Fitting a nanobody to a NifU domain protein

A phenylalanine on a loop, beside the leucines of neighboring strands, was the landmark of this site on a nitrogen-fixing NifU domain protein from Geobacteraceae. The binder was a 113-residue nanobody, numbered here sequentially rather than by an antibody scheme. Every structure was modelled, and whether a mutation helped or hurt binding was a prediction that no experiment checked.

Target sequence: MAELFSTKIWDHARNPRNRGFLKDADVLVQAGDPDKGDALLYLLKIEAEQVLDARFLARGSATAVAASSVATELAIGKSLDEVLAIRHGAIAAALGGLPEDKMHCCQMAVSALHAAVQQYRGTAEEADTRLATGLGARG

Starting nanobody: DVQLVESGGGLVQPGGSLRLSCAASESIFSFMFMAWYRQGPGEQRELVAVIFENIVAGYADSVKGRFTISRDNAKNMVYLLMSNLRPEDTAVYYCNRPSLTPWGQGTQVTVSS

A model of the two together, with the target as the first chain:
Amino acid sequence: MAELFSTKIWDHARNPRNRGFLKDADVLVQAGDPDKGDALLYLLKIEAEQVLDARFLARGSATAVAASSVATELAIGKSLDEVLAIRHGAIAAALGGLPEDKMHCCQMAVSALHAAVQQYRGTAEEADTRLATGLGARG
Amino acid sequence: DVQLVESGGGLVQPGGSLRLSCAASESIFSFMFMAWYRQGPGEQRELVAVIFENIVAGYADSVKGRFTISRDNAKNMVYLLMSNLRPEDTAVYYCNRPSLTPWGQGTQVTVSS
Repeated sequence: MAELFSTKIWDHARNPRNRGFLKDADVLVQAGDPDKGDALLYLLKIEAEQVLDARFLARGSATAVAASSVATELAIGKSLDEVLAIRHGAIAAALGGLPEDKMHCCQMAVSALHAAVQQYRGTAEEADTRLATGLGARG
Repeated sequence: DVQLVESGGGLVQPGGSLRLSCAASESIFSFMFMAWYRQGPGEQRELVAVIFENIVAGYADSVKGRFTISRDNAKNMVYLLMSNLRPEDTAVYYCNRPSLTPWGQGTQVTVSS
């Protein structure tokens, strides 16, 4: 048995949903921690306050890819307020649970989705969640 | 924080080549996705190519096989080598760090028939 990860994690890591380019995206948000080897870009197409499409590009761990796969699935079809209501536990549950030391991948994915909504609405406060968490020099 | 200045555009015949350059004010490219975008007359800005470190993360289908994104961290530069240019590639080209960096002035590429 895969002692480290569930079959859902491996499915999403090996067959990620919505991985790819979205040239007509309305917002792009970086996510991840390059010091831990994860660098992710989320691309959202938004119409009438609803996520019409979501894609991601990735250089990251299996769990970062799997979390991004689920995050895009959860976001597509949602209103922006519904996206802001997504919590990392929903991603973890869709993956069948994660080891505690990998839970940060789900938190990162949710932070990226929330930042994308905030950036779309003209709020520039957390457009790069890695910089906001890793650069204490700004606050 | 990072200021990005695009250059290298110009007027070129169909089938020609140009190399666009993007100069950064500081050395942070190695940690971030960097991207080229373009905006044609009357069009919305569209994503063209994305690179992370020295690994290309993707190209728009319309430019695959013709455009090459690259970077040189020692020079704080990102490049877009464009070959086999077509009139449809006419646009202002922008380099940017997704999410945060304000847009620069861009560099005009005009492919005239």

That phenylalanine was the target's F21, and the nanobody covered it with L47 and A60 from the framework and V50 from CDR2. The target's K23 made a salt bridge with binder E46 and a backbone hydrogen bond with binder L47. CDR1 lay against target Q30, and CDR3 against target L28 and L41. Each design below changed one nanobody residue in the working design, meaning the best so far.

The first mutation was A57->V in CDR2, where the alanine only grazed the target's L57. It scored below the starting design. Valine did rest against L57, but both bonds to target K23 disappeared, as did the contact between binder V50 and target L41. The new contact probably did not repay those losses.

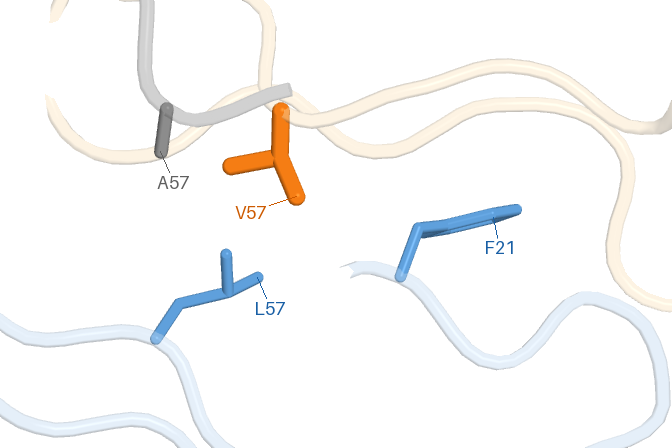
A57->V near target F21 and L57, with the old side chain in gray, the new one in orange and target residues in blue. Throughout, dashed lines are the polar contacts of just the one model drawn; some don't hold up in repeat predictions, and the text doesn't count them.

Next door, G58->R replaced a glycine that lightly brushed the target's F21. The result fell below the working design, although arginine lay against both F21 and L57 of the target. Those contacts did not explain the drop, but glycine allows backbone shapes that other residues resist, and this position may have needed that freedom.

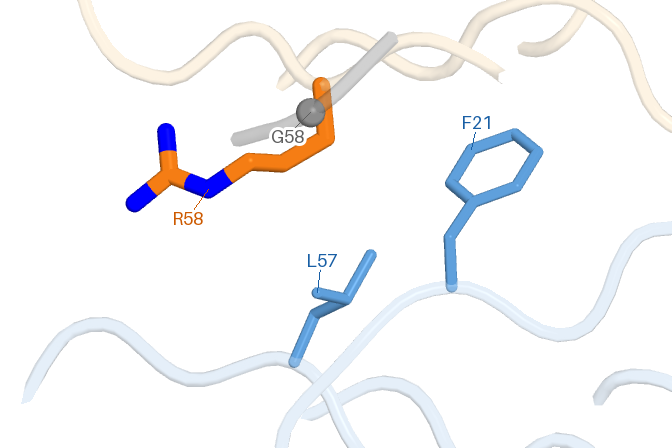
G58->R beside target F21 and L57.

In CDR1, F31->I changed a residue with no lasting hold on the target. This design scored lower than the working design. Isoleucine found no steady partner either, while the nanobody shifted and L47 lost its backbone bond to target K23. The ring may have helped shape the loop.

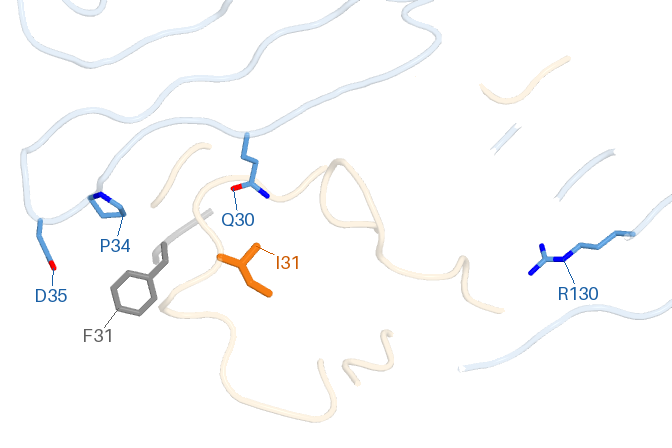
F31->I with target Q30, P34, D35 and R130.

V50->T put a hydroxyl in place of a methyl on a valine that sat against target F21 and L41. It scored far below the working design. In a shifted pose, threonine touched F21 and L28 instead, and binder M32 left target Q30. A hydroxyl is costly to bury among oily side chains, which likely accounted for some of the fall.

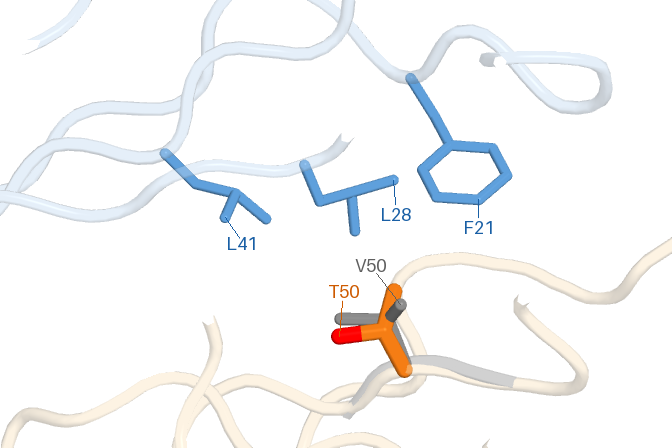
V50->T among target F21, L28 and L41, with the old binder laid onto the new pose.

R97->K exchanged one positive residue for another at a CDR3 position without stable target contacts. The score stayed about level. Lysine also stayed clear of the target, and binder M32 lost its contact with target Q30 at no evident cost.

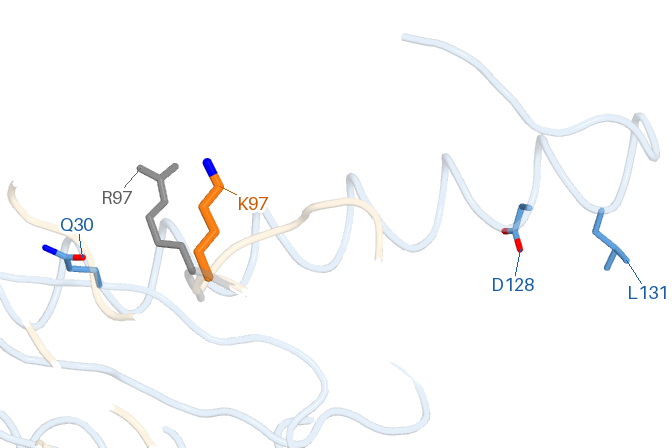
R97->K with target Q30, D128 and L131.

R97->F replaced the same unengaged arginine with an uncharged ring. This scored about even with the working design, and phenylalanine gained no regular partner. The position seemed tolerant because none of the three side chains took a steady part in the interface, and arginine was retained.

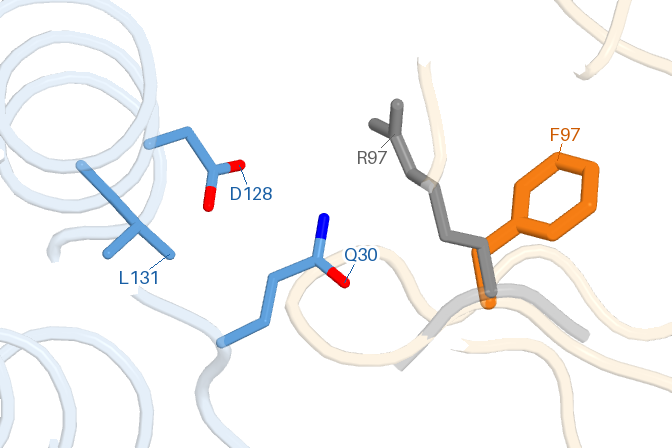
R97->F with target Q30, D128 and L131.

V50->I added one carbon to the valine lying on target F21 and L41. The design came in below the working one. Isoleucine kept both partners, but binder L47 lost touch with target L28. The space may have been too snug to take a larger residue without disturbing its neighbors.

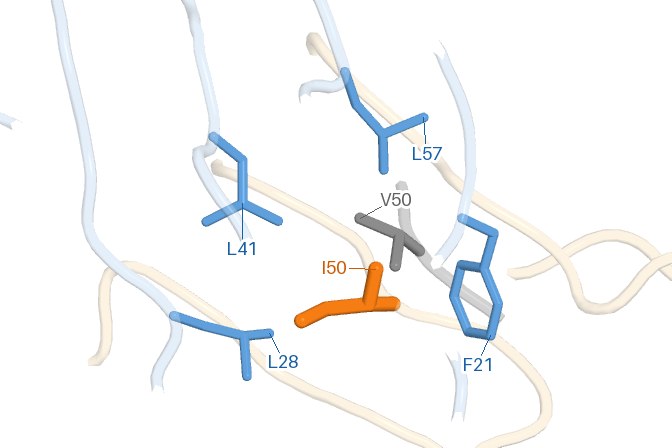
V50->I among target F21, L28, L41 and L57.

G58->P placed a rigid ring where glycine had skimmed target F21. It scored below the working design. Proline pressed on F21, but the nanobody moved and A60 came off that residue. Binder D61 took over the salt bridge to target K23 from E46, and the backbone bond from L47 was lost. As with arginine, closer contact with F21 did not pay, consistent with a need for glycine's small size or flexibility.

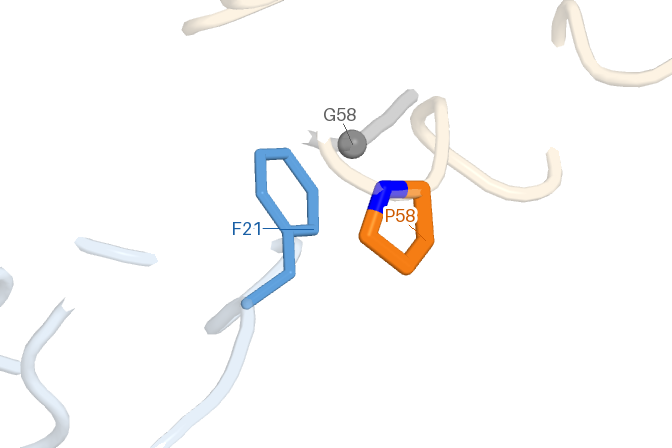
G58->P beside target F21, with the old binder laid onto the new pose.

V50->A trimmed the side chain that spanned target F21 and L41. Its score landed below that of the working design. Alanine reached only F21, the pose shifted, and both bonds to target K23 were lost along with binder A60's contact on F21. Taken together, the three substitutions suggested that valine had both the size and the nonpolar surface this spot required.

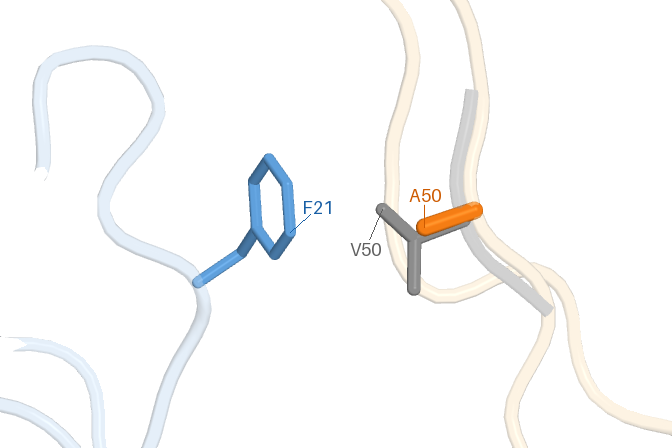
V50->A beside target F21, with the old binder laid onto the new pose.

I55->S changed a CDR2 isoleucine that made only glancing contact with the target's R59. It scored far above the starting sequence and became the working design. Serine touched R59 just as lightly, so the local contacts did not explain the gain. The pose did shift, and replacing a bulky, oily residue with a small polar one may have let the loop settle more comfortably.

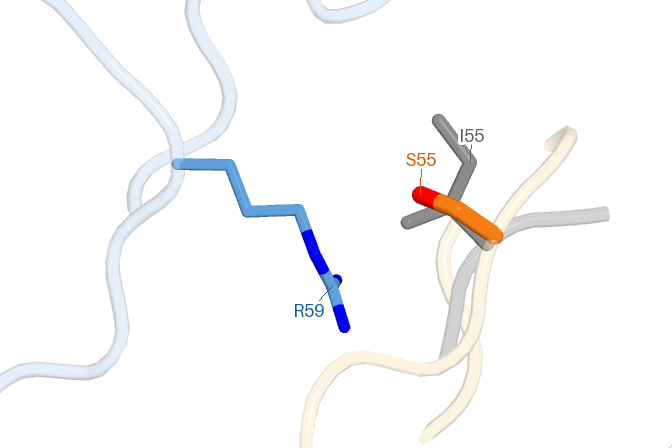
I55->S near target R59, with the old binder laid onto the new pose.

With S55 carried forward, P98->D altered a CDR3 proline that now only brushed target L28. The score dropped far below the working design's. Aspartate made similarly faint contact, and the nanobody moved, bringing its L100 against target Q119. Losing proline's rigidity and placing a charge near a leucine were both plausible causes.

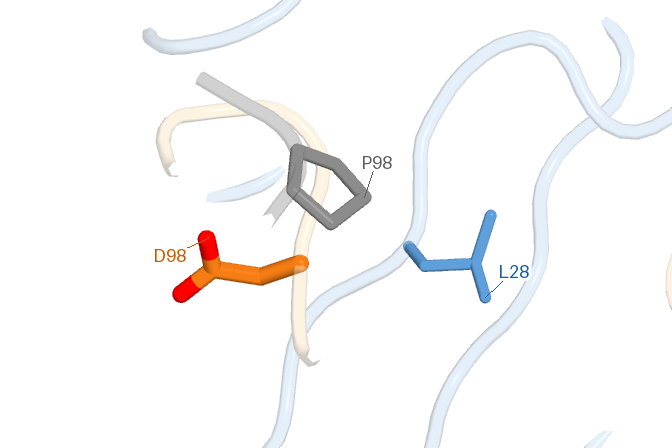
P98->D near target L28.

S99->Y replaced a serine that was by then hydrogen bonded to Q119, on a target helix. This design scored far lower than the working one. Tyrosine bonded to the backbone of target D26 and leaned on V27, Q119 and T123, while binder V56 met target A39 and R59 in a shifted pose. The large ring may have won these contacts by pushing the nanobody out of a better arrangement.

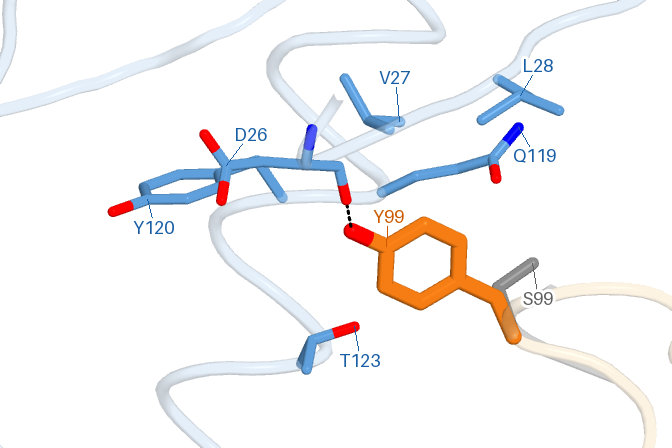
S99->Y among target D26, V27, L28, Q119, Y120 and T123.

F52->Y added a hydroxyl to a CDR2 ring nestled against target Q30, A39, L40 and L41. It came out far below the working design. The nanobody adopted a different pose altogether, with tyrosine against target F21, L28, L41 and L43 and hydrogen bonded to the backbone of L22. The original, mostly nonpolar seat probably had no room or partner for the hydroxyl.

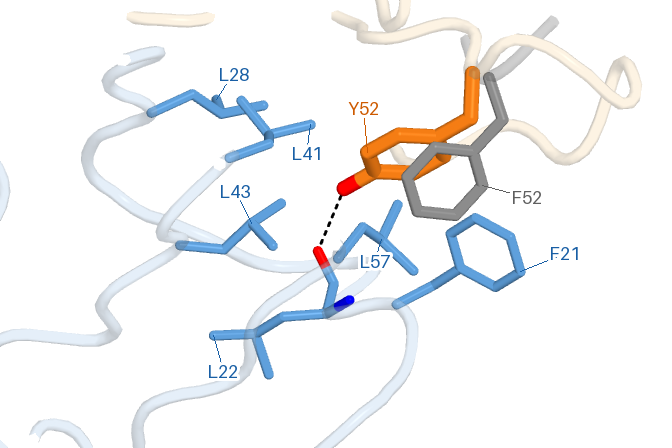
F52->Y with target F21, L22, L28, L41, L43 and L57, the old binder laid onto the new pose.

N54->E introduced a negative charge at a CDR2 asparagine that had no consistent target contact. It scored below the working design. Glutamate made none either, and although binder F33 gained a backbone hydrogen bond to target Q30, nothing in the contacts accounted for the decline.

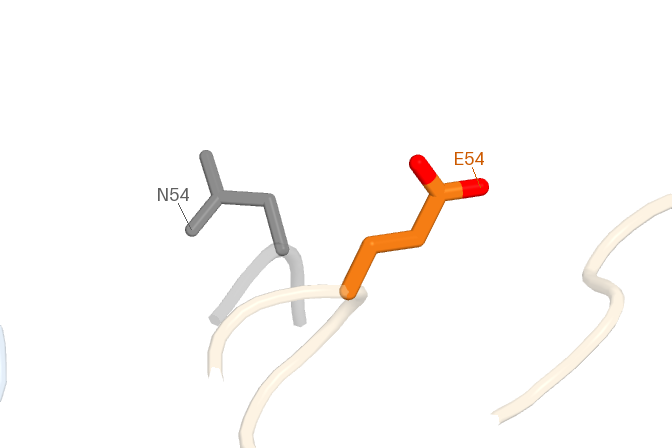
N54->E with the old binder laid onto the new pose and no target residue close enough to draw.

V56->I lengthened a CDR2 valine that lacked a steady partner on the target. This one scored above the working design and took its place. Isoleucine lay against target R59, and binder E53 came into contact with target P34 and A39. The added carbon probably helped it reach the arginine, whose long hydrocarbon stem can accept nonpolar contacts, and so steadied the loop.

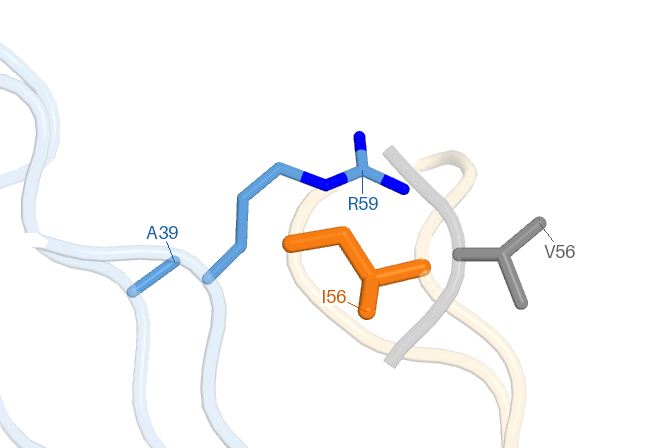
V56->I near target A39 and R59.

On the design carrying S55 and I56, N54->S shortened the asparagine, which still had no regular contact with the target. The result scored below the working design. Serine did not engage the target, the pose shifted, and binder E53 lost target P34 and A39. Since glutamate had also fared worse here, asparagine may have been supporting the shape of the loop.

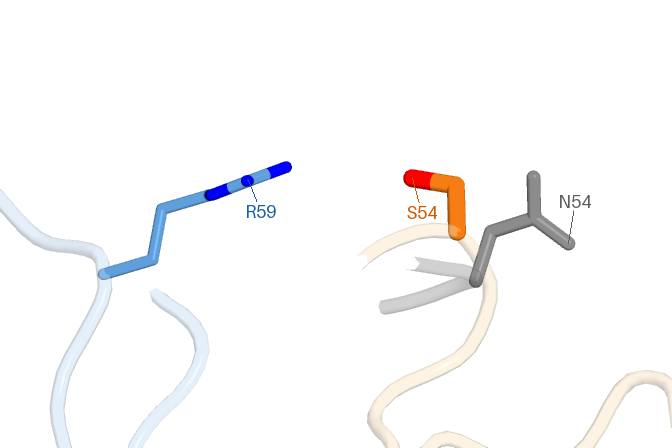
N54->S near target R59, with the old binder laid onto the new pose.

The best design overall carried I55->S and V56->I. It scored far above the start, and its interface was predicted with confidence.

Final nanobody: DVQLVESGGGLVQPGGSLRLSCAASESIFSFMFMAWYRQGPGEQRELVAVIFENSIAGYADSVKGRFTISRDNAKNMVYLLMSNLRPEDTAVYYCNRPSLTPWGQGTQVTVSS

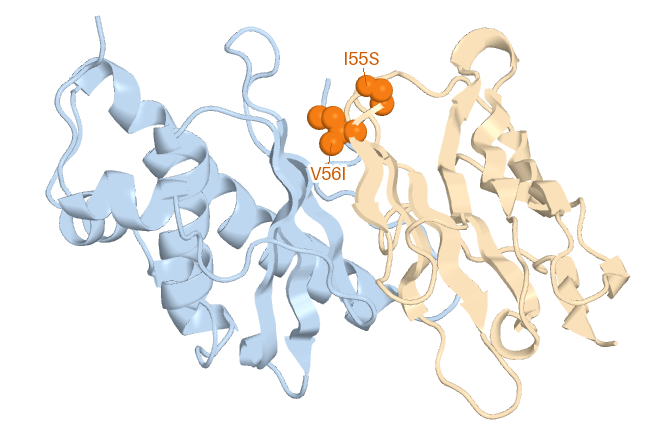
The final complex, with the target in pale blue, the binder in pale orange and the side chains that differ from the start as orange spheres.

For this target, the predictions favored nonpolar cover over F21, L28 and the strand from A39 to L41, supplied by the binder's F33, L47, V50, F52 and A60. Position 50 did best as valine, ahead of larger, smaller and polar alternatives, and position 52 as a ring without a hydroxyl. Polar contacts framed this core: binder E46 and the L47 backbone held target K23, while E53 and the backbones of F31 and F33 held target Q30.

Near target R59, the predictions favored a small polar serine at binder position 55 and a nonpolar isoleucine at 56, whereas position 97 accepted either a positive or an aromatic side chain. They argued against adding bulk at binder A57, G58 or S99, putting an acid at P98, or treating F31 and N54 as free to change because their side chains seemed idle. Extra contacts were favored only when the rest of the interface stayed in place.